Side-chain changes in a nanobody against a GIY-YIG nuclease

The target is a bacterial protein of the GIY-YIG nuclease family, possibly one domain of a larger protein.

Target sequence: MSGRGKYCVYLLECCDGSYYCGITTDMEQRLRQHNAGTASRYTRGRTPVSVVTHTPHCFSKGAALQLECAIKKCPRHKKTAAVKAACIQR

Starting nanobody: EVQLVESGGGLVQTGGSLRLSCTASGSISSFDFMGWYRQVPGTQYELVAGIFDSGFAFYEDSVKGRFTISRDNAKNTLYLQMNSLKPEDTGMYYCAGKRESGSSRSWGQGTQVTVSS

Computed backbone of the complex, before any changes:
Amino acid sequence: MSGRGKYCVYLLECCDGSYYCGITTDMEQRLRQHNAGTASRYTRGRTPVSVVTHTPHCFSKGAALQLECAIKKCPRHKKTAAVKAACIQR
Amino acid sequence: EVQLVESGGGLVQTGGSLRLSCTASGSISSFDFMGWYRQVPGTQYELVAGIFDSGFAFYEDSVKGRFTISRDNAKNTLYLQMNSLKPEDTGMYYCAGKRESGSSRSWGQGTQVTVSS
């Protein structure tokens, strides 16, 4: 009952073509917050944003933060593949 | 298609250590990401640790500080060093990898880890 929501790691494309990587327990709500300008200073000036890809909601917060860090360090052209690679489903 | 075979599981007492190996039939250097997953029967798979081809590793909260993932491309082997094992670490451990190209992915058959009190 009192279980914590699991996180996904997501990648957005901003209106200027730049990417934003974040984590959330609710991808749909988080996307709405970004487009409303209430989620991040980075995306506030770059709306509208759209979801490029996201992992399943299967990570603890700490694991999601580590993965977010890894994705942020990737070159832009590798970010989509990196997020998709973390989504190994059976 | 690359085959993955896990080994190194077994029965160990609480506080003990195990080192899991995952040997590939082909080059693992082509995997963008490899990871160790675990499952207690009747539950969903849980990612335990992952490593990107860059060498960046990340860990589930419950194992961080106790487990270390590494890959040796020359030996086509992925490792999971598991220290300070606890009964809740009990489960079937699977090695998996994903290539950048399309939907190419591989899963092993698993190796059982049982941690007794």

The site lies toward the target's C terminus. It spans a loop carrying F59 and S60, helical stretches from K61 to K73 and from A81 to A86, and the tail from C87 to R90. Numbering is sequential along each chain and follows no antibody scheme.

Every structure and effect here is predicted, and no binding measurement is involved. Each round makes substitutions in the nanobody and is compared with the reference, the best design so far.

1. Are K98->S and R105->Y, both in CDR3, together harmful or helpful to the complex? Helpful, the prediction says. K98 lies against target A85 and I88; serine keeps those contacts and adds a hydrogen bond to the A85 backbone. Tyrosine trades R105's bond to the target Q89 backbone for one to C87, and rests against C87 and I88. Both plausibly suit a patch of nonpolar side chains and accessible backbone, though their shares cannot be separated. This design becomes the reference.

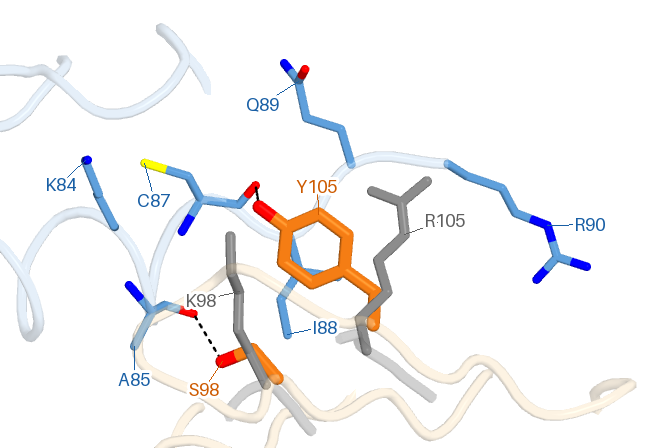
K98->S and R105->Y near target A85, C87, I88 and Q89, with old side chains gray, new ones orange and target residues blue. In every panel, a dashed line is a polar contact in that particular model; the text counts only contacts that most of the models share.

2. If the variant with F33->I in CDR1 and F58->V in CDR2 were made, would it lose grip on the target? No, its predicted grip stays about the same. I33 still meets target A85 and I88 but gives up A86. V58 keeps target Q66 and L67 and exchanges F59 for A63. Smaller hydrophobic side chains seem able to stand in for these rings, but without a gain the reference stays.

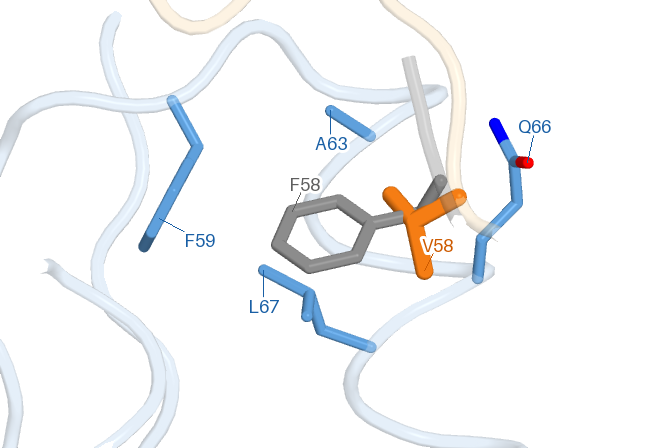
F58->V beside target F59, A63, Q66 and L67.

3. Does F58->W favour or disfavour binding? It strongly disfavours predicted binding. F58 sits against target F59, Q66 and L67, whereas with tryptophan the nanobody cannot be placed reliably at all. The larger double ring may not fit against this helix.

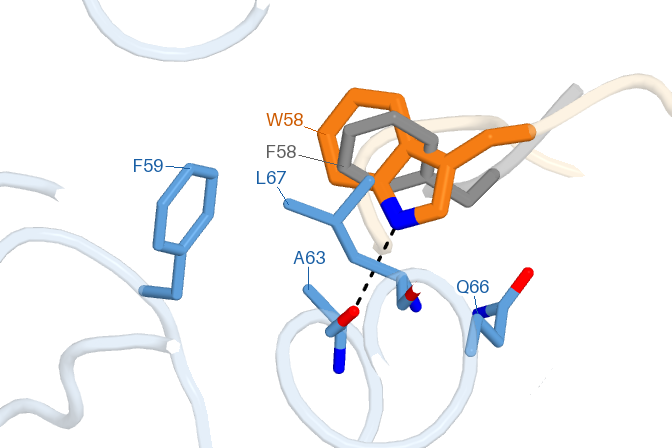
F58->W beside target F59, A63, Q66 and L67.

4. Would ordering F58->N with A96->G, in CDR3, give me a better binder than I have now? No, a worse one is expected. The pair removes the ring lying on target F59, Q66 and L67 and the methyl group touching target I88. The nanobody shifts to another pose, where neither new residue holds a consistent contact. Lost hydrophobic surface at either position could be responsible.

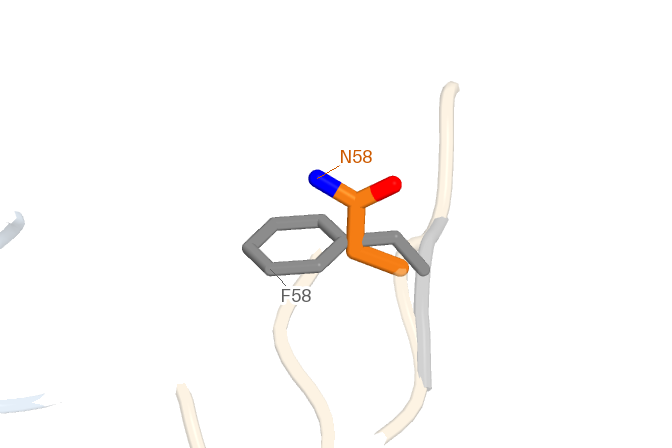
F58->N, with the old binder overlaid on the new pose and no target residue near enough to draw.

5. Which binds more tightly, the reference or a variant with F56->W and Y59->H in CDR2? The reference, as modelled. W56 keeps target A70 and leaves Q66 for C69 and K73, while the binder's F58 loses target L67. H59 retains the bond to target Q66, which comes from the binder's main chain. Losing L67 may matter, but neither substitution can be singled out.

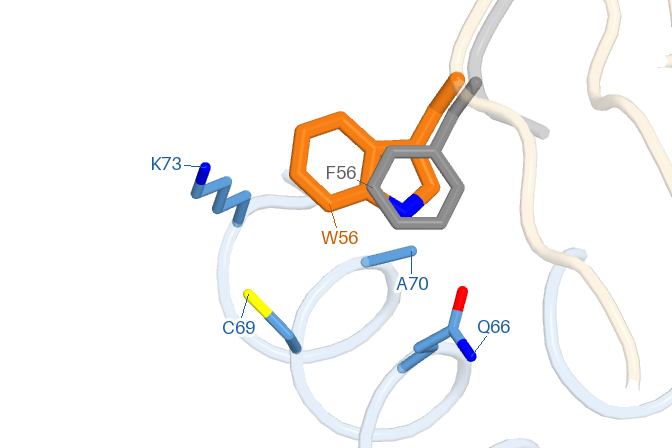
F56->W beside target Q66, C69, A70 and K73.

6. Are F33->W and G102->W, in CDR1 and CDR3, harmful or helpful together? Very harmful, by prediction. F33 covers target A85, A86 and I88, and G102 only grazes target K84 and A85. With both tryptophans, no dependable arrangement emerges. Added bulk around the same helix end may crowd it.

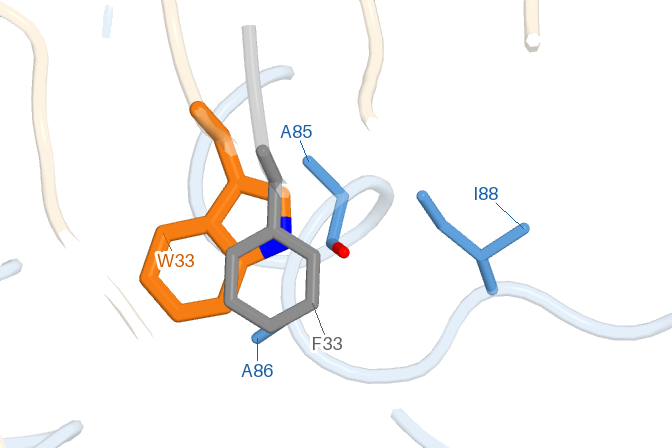
F33->W beside target A85, A86 and I88.

7. Would a variant with F33->W and Y59->L lose grip on the target? Yes, its computed grip loosens greatly. Yet W33 still meets target A85, A86 and I88, and L59 keeps the main-chain bond to target Q66. Elsewhere, the binder's Y105 loses its bond to target C87, and its E60 loses a salt bridge to target K6 and a bond to the target S60 backbone. These contacts do not readily explain so large a drop.

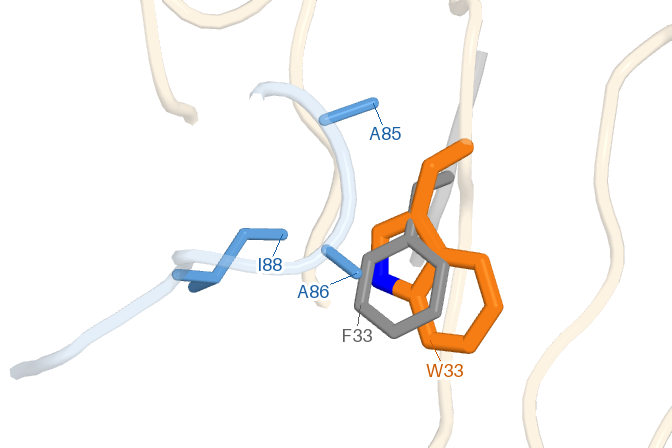
F33->W against target A85, A86 and I88.

8. Do F52->H and Y59->L, both in CDR2, favour or disfavour binding? They are predicted to disfavour it heavily. F52 bridges target L67 and A82, and Y59 bonds to target Q66; the variant yields no trustworthy placement. Histidine may be too small and polar for the greasy surface between the helices. However, Y59->L also features in round 7, so the blame stays open.

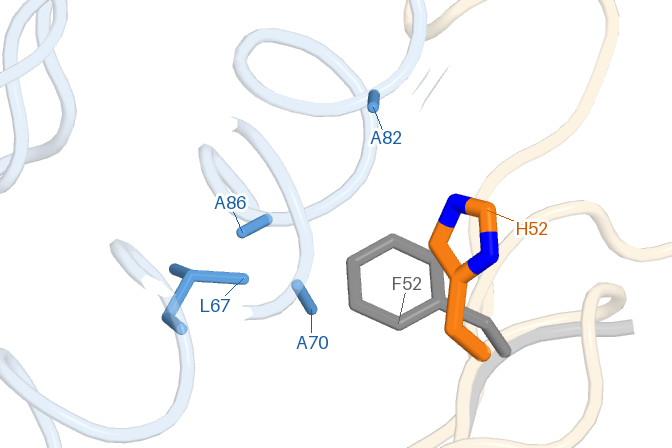
F52->H among target L67, A70, A82 and A86.

9. Would ordering F58->W with S98->F give me a better binder? No, the prediction is for a far worse one, with no reliable bound structure. Phenylalanine lacks the hydroxyl that serine can offer the target A85 backbone. But F58->W alone has the same effect in round 3, so little can be learned about position 98.

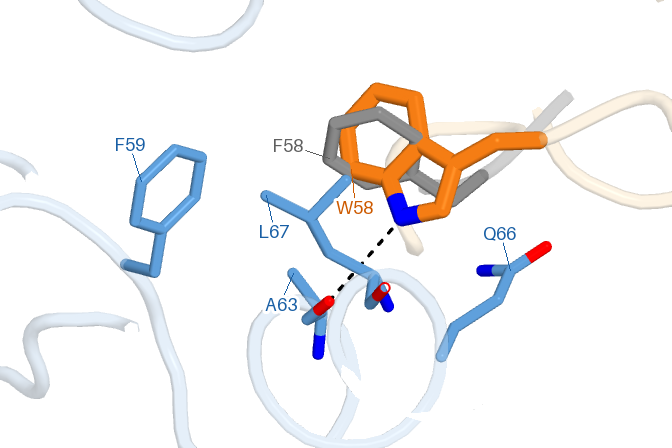
F58->W near target F59, A63, Q66 and L67.

10. Which binds more tightly, the reference or a variant with F58->I in CDR2 and S101->G in CDR3? The variant, according to the prediction. I58 keeps target Q66 and L67 and releases F59. G101 only brushes target A81, K84 and A85, where serine leans on A81. The binder's F52 now reaches target A70, and its F56 moves from target Q66 to C69 and K73. A compact residue at 58 may let CDR2 settle along the helix, though glycine could contribute as well. This design is the new reference.

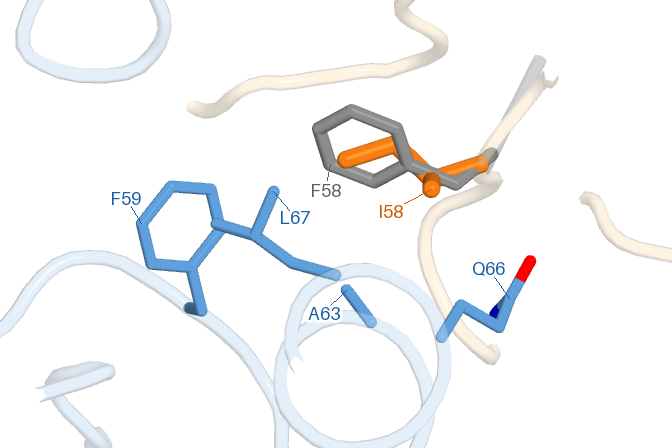
F58->I beside target F59, A63, Q66 and L67.

11. Is F52->W harmful or helpful to the complex? Severely harmful, as computed. Tryptophan keeps target L67 and A82 but swaps A70 for A85. The binder's F56 also loses target C69 and K73, and its D61 loses a bond to the target A63 backbone. New polar contacts from the framework do not compensate. The larger ring probably pushes CDR2 out of its seat.

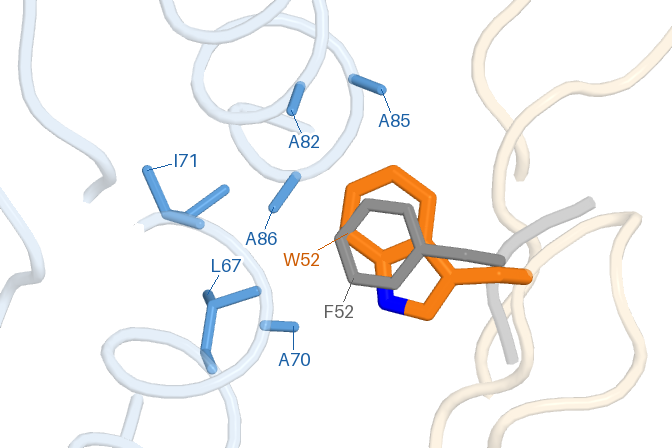
F52->W among target L67, A70, A82 and A85.

12. If the I58->W variant were made, would it lose grip? Yes, the predicted grip loosens sharply. Isoleucine nestles against target Q66 and L67, while tryptophan again leaves the binding mode unresolved. The same result in a second background strengthens the inference that space here is limited.

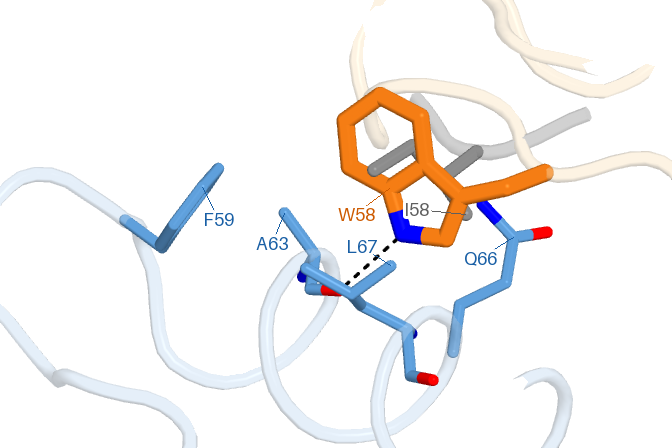
I58->W beside target F59, A63, Q66 and L67.

13. Do I58->G and Y105->S favour or disfavour binding? They greatly disfavour it in the model. G58 loses target L67 and hardly reaches Q66. Y105 rests on target I88 and bonds to the backbone of K84 and C87, whereas serine merely skims I88 and Q89. Serine has a hydroxyl but presumably lacks the reach. Both substitutions strip away contact surface, and either could drive the loss.

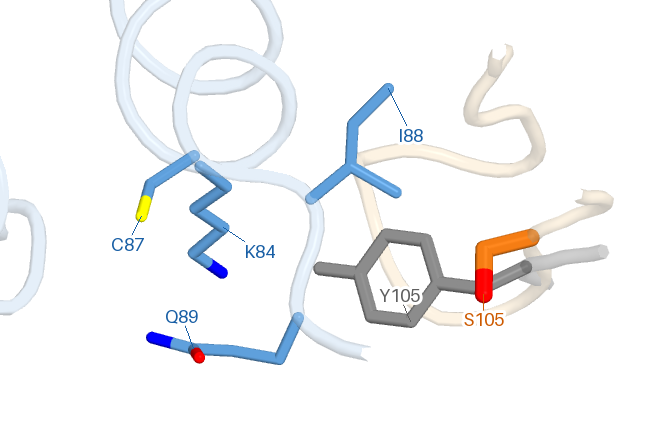
Y105->S near target K84, C87, I88 and Q89.

14. Would ordering F52->Y give me a better binder? Yes, a better one is predicted. Tyrosine keeps the ring against target L67, A70 and A82 and adds a hydrogen bond to the A82 backbone. The hydroxyl likely finds a partner without the bulk that tryptophan brings. The gain comes despite the binder's Y105 losing its bond to target C87, and this design becomes the reference.

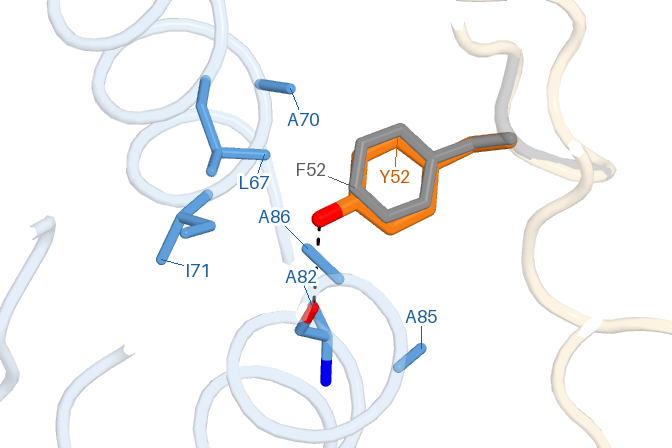
F52->Y among target L67, A70, A82 and A86.

15. Which binds more tightly, the reference or a variant with Y52->F and S98->R? The reference, by a wide predicted margin. F52 loses the bond to target A82 and keeps only L67, and the binder's F56 leaves target C69 and K73. R98 stays against target A85 and I88 but bonds to the backbone of K84 and C87 instead of A85. Since F52 sits well with S98 in round 10, the long arginine may be displacing the nanobody, adding to the cost of the missing hydroxyl.

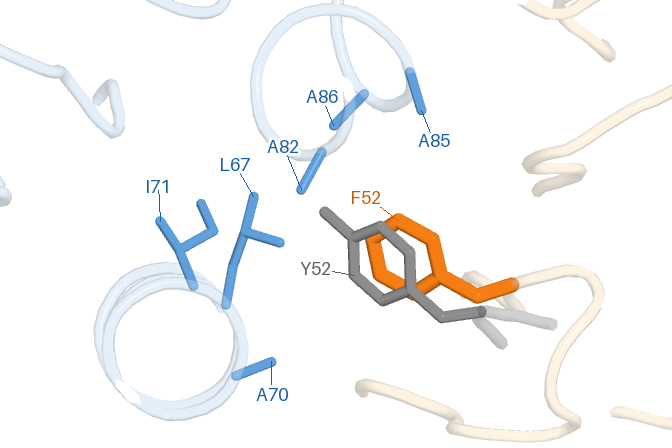
Y52->F among target L67, A70, A82 and A86.

16. Is G97->A, in CDR3, harmful or helpful? Neither; the predicted effect is roughly neutral. Glycine and alanine both make only glancing contact with target I88, so the added methyl seems to find little to do. The reference stays.

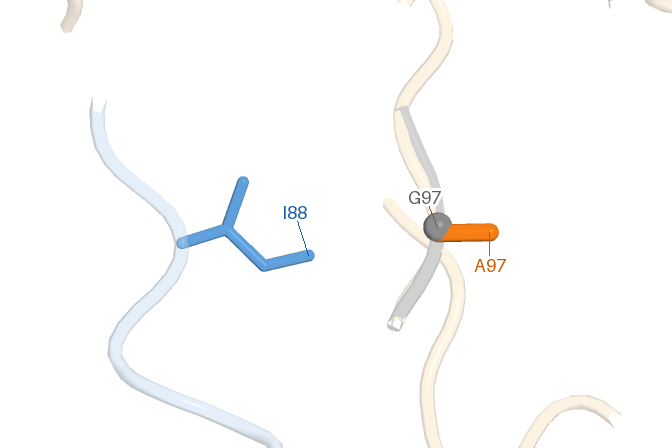
G97->A beside target I88.

The best design overall is the one from round 14, carrying F52->Y, F58->I, K98->S, S101->G and R105->Y. Its predicted binding is far better than that of the starting nanobody, and its interface is modelled with confidence.

Final nanobody: EVQLVESGGGLVQTGGSLRLSCTASGSISSFDFMGWYRQVPGTQYELVAGIYDSGFAIYEDSVKGRFTISRDNAKNTLYLQMNSLKPEDTGMYYCAGSREGGSSYSWGQGTQVTVSS

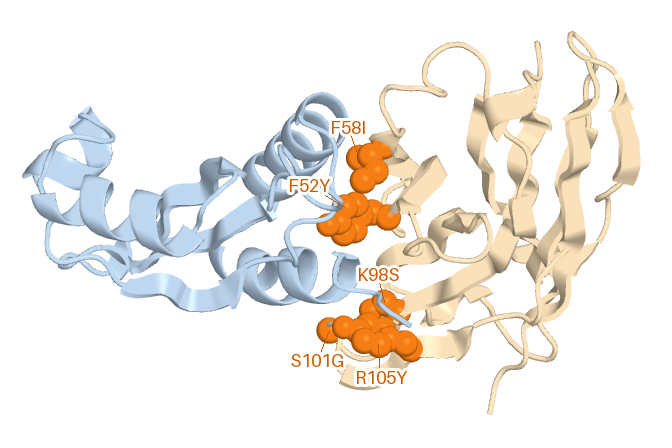
The final complex, with the target pale blue, the binder pale orange and side chains that differ from the start as orange spheres.

Against this target, the predictions favour closely fitted hydrophobic side chains, with hydroxyls where target backbone is in reach. Binder position 52 does best with tyrosine, which spans target L67, A70 and A82 and bonds to the A82 backbone. Position 58 suits a moderately sized hydrophobic residue such as isoleucine against target Q66 and L67, while the binder's F56 lies along target C69, A70 and K73.

Target I88 is the other centre of the interface, surrounded by the binder's F33, Y37, A96, S98, Y105 and W107. Small, polar S98 and aromatic Y105 are favoured as a pair. At the edges, the binder's E60 and D61 hydrogen bond around target S60, and its Y45, Y94 and W107 meet target R90, although no round tests these residues.

The clearest thing to avoid is tryptophan at binder position 52 or 58. The predictions also go against tryptophan at 33, 56 or 102, histidine at 52, replacing Y59, bulky residues at 98, asparagine or glycine at 58, and trimming 96 or 105, but each of those appears only alongside another substitution, so its own cost is uncertain.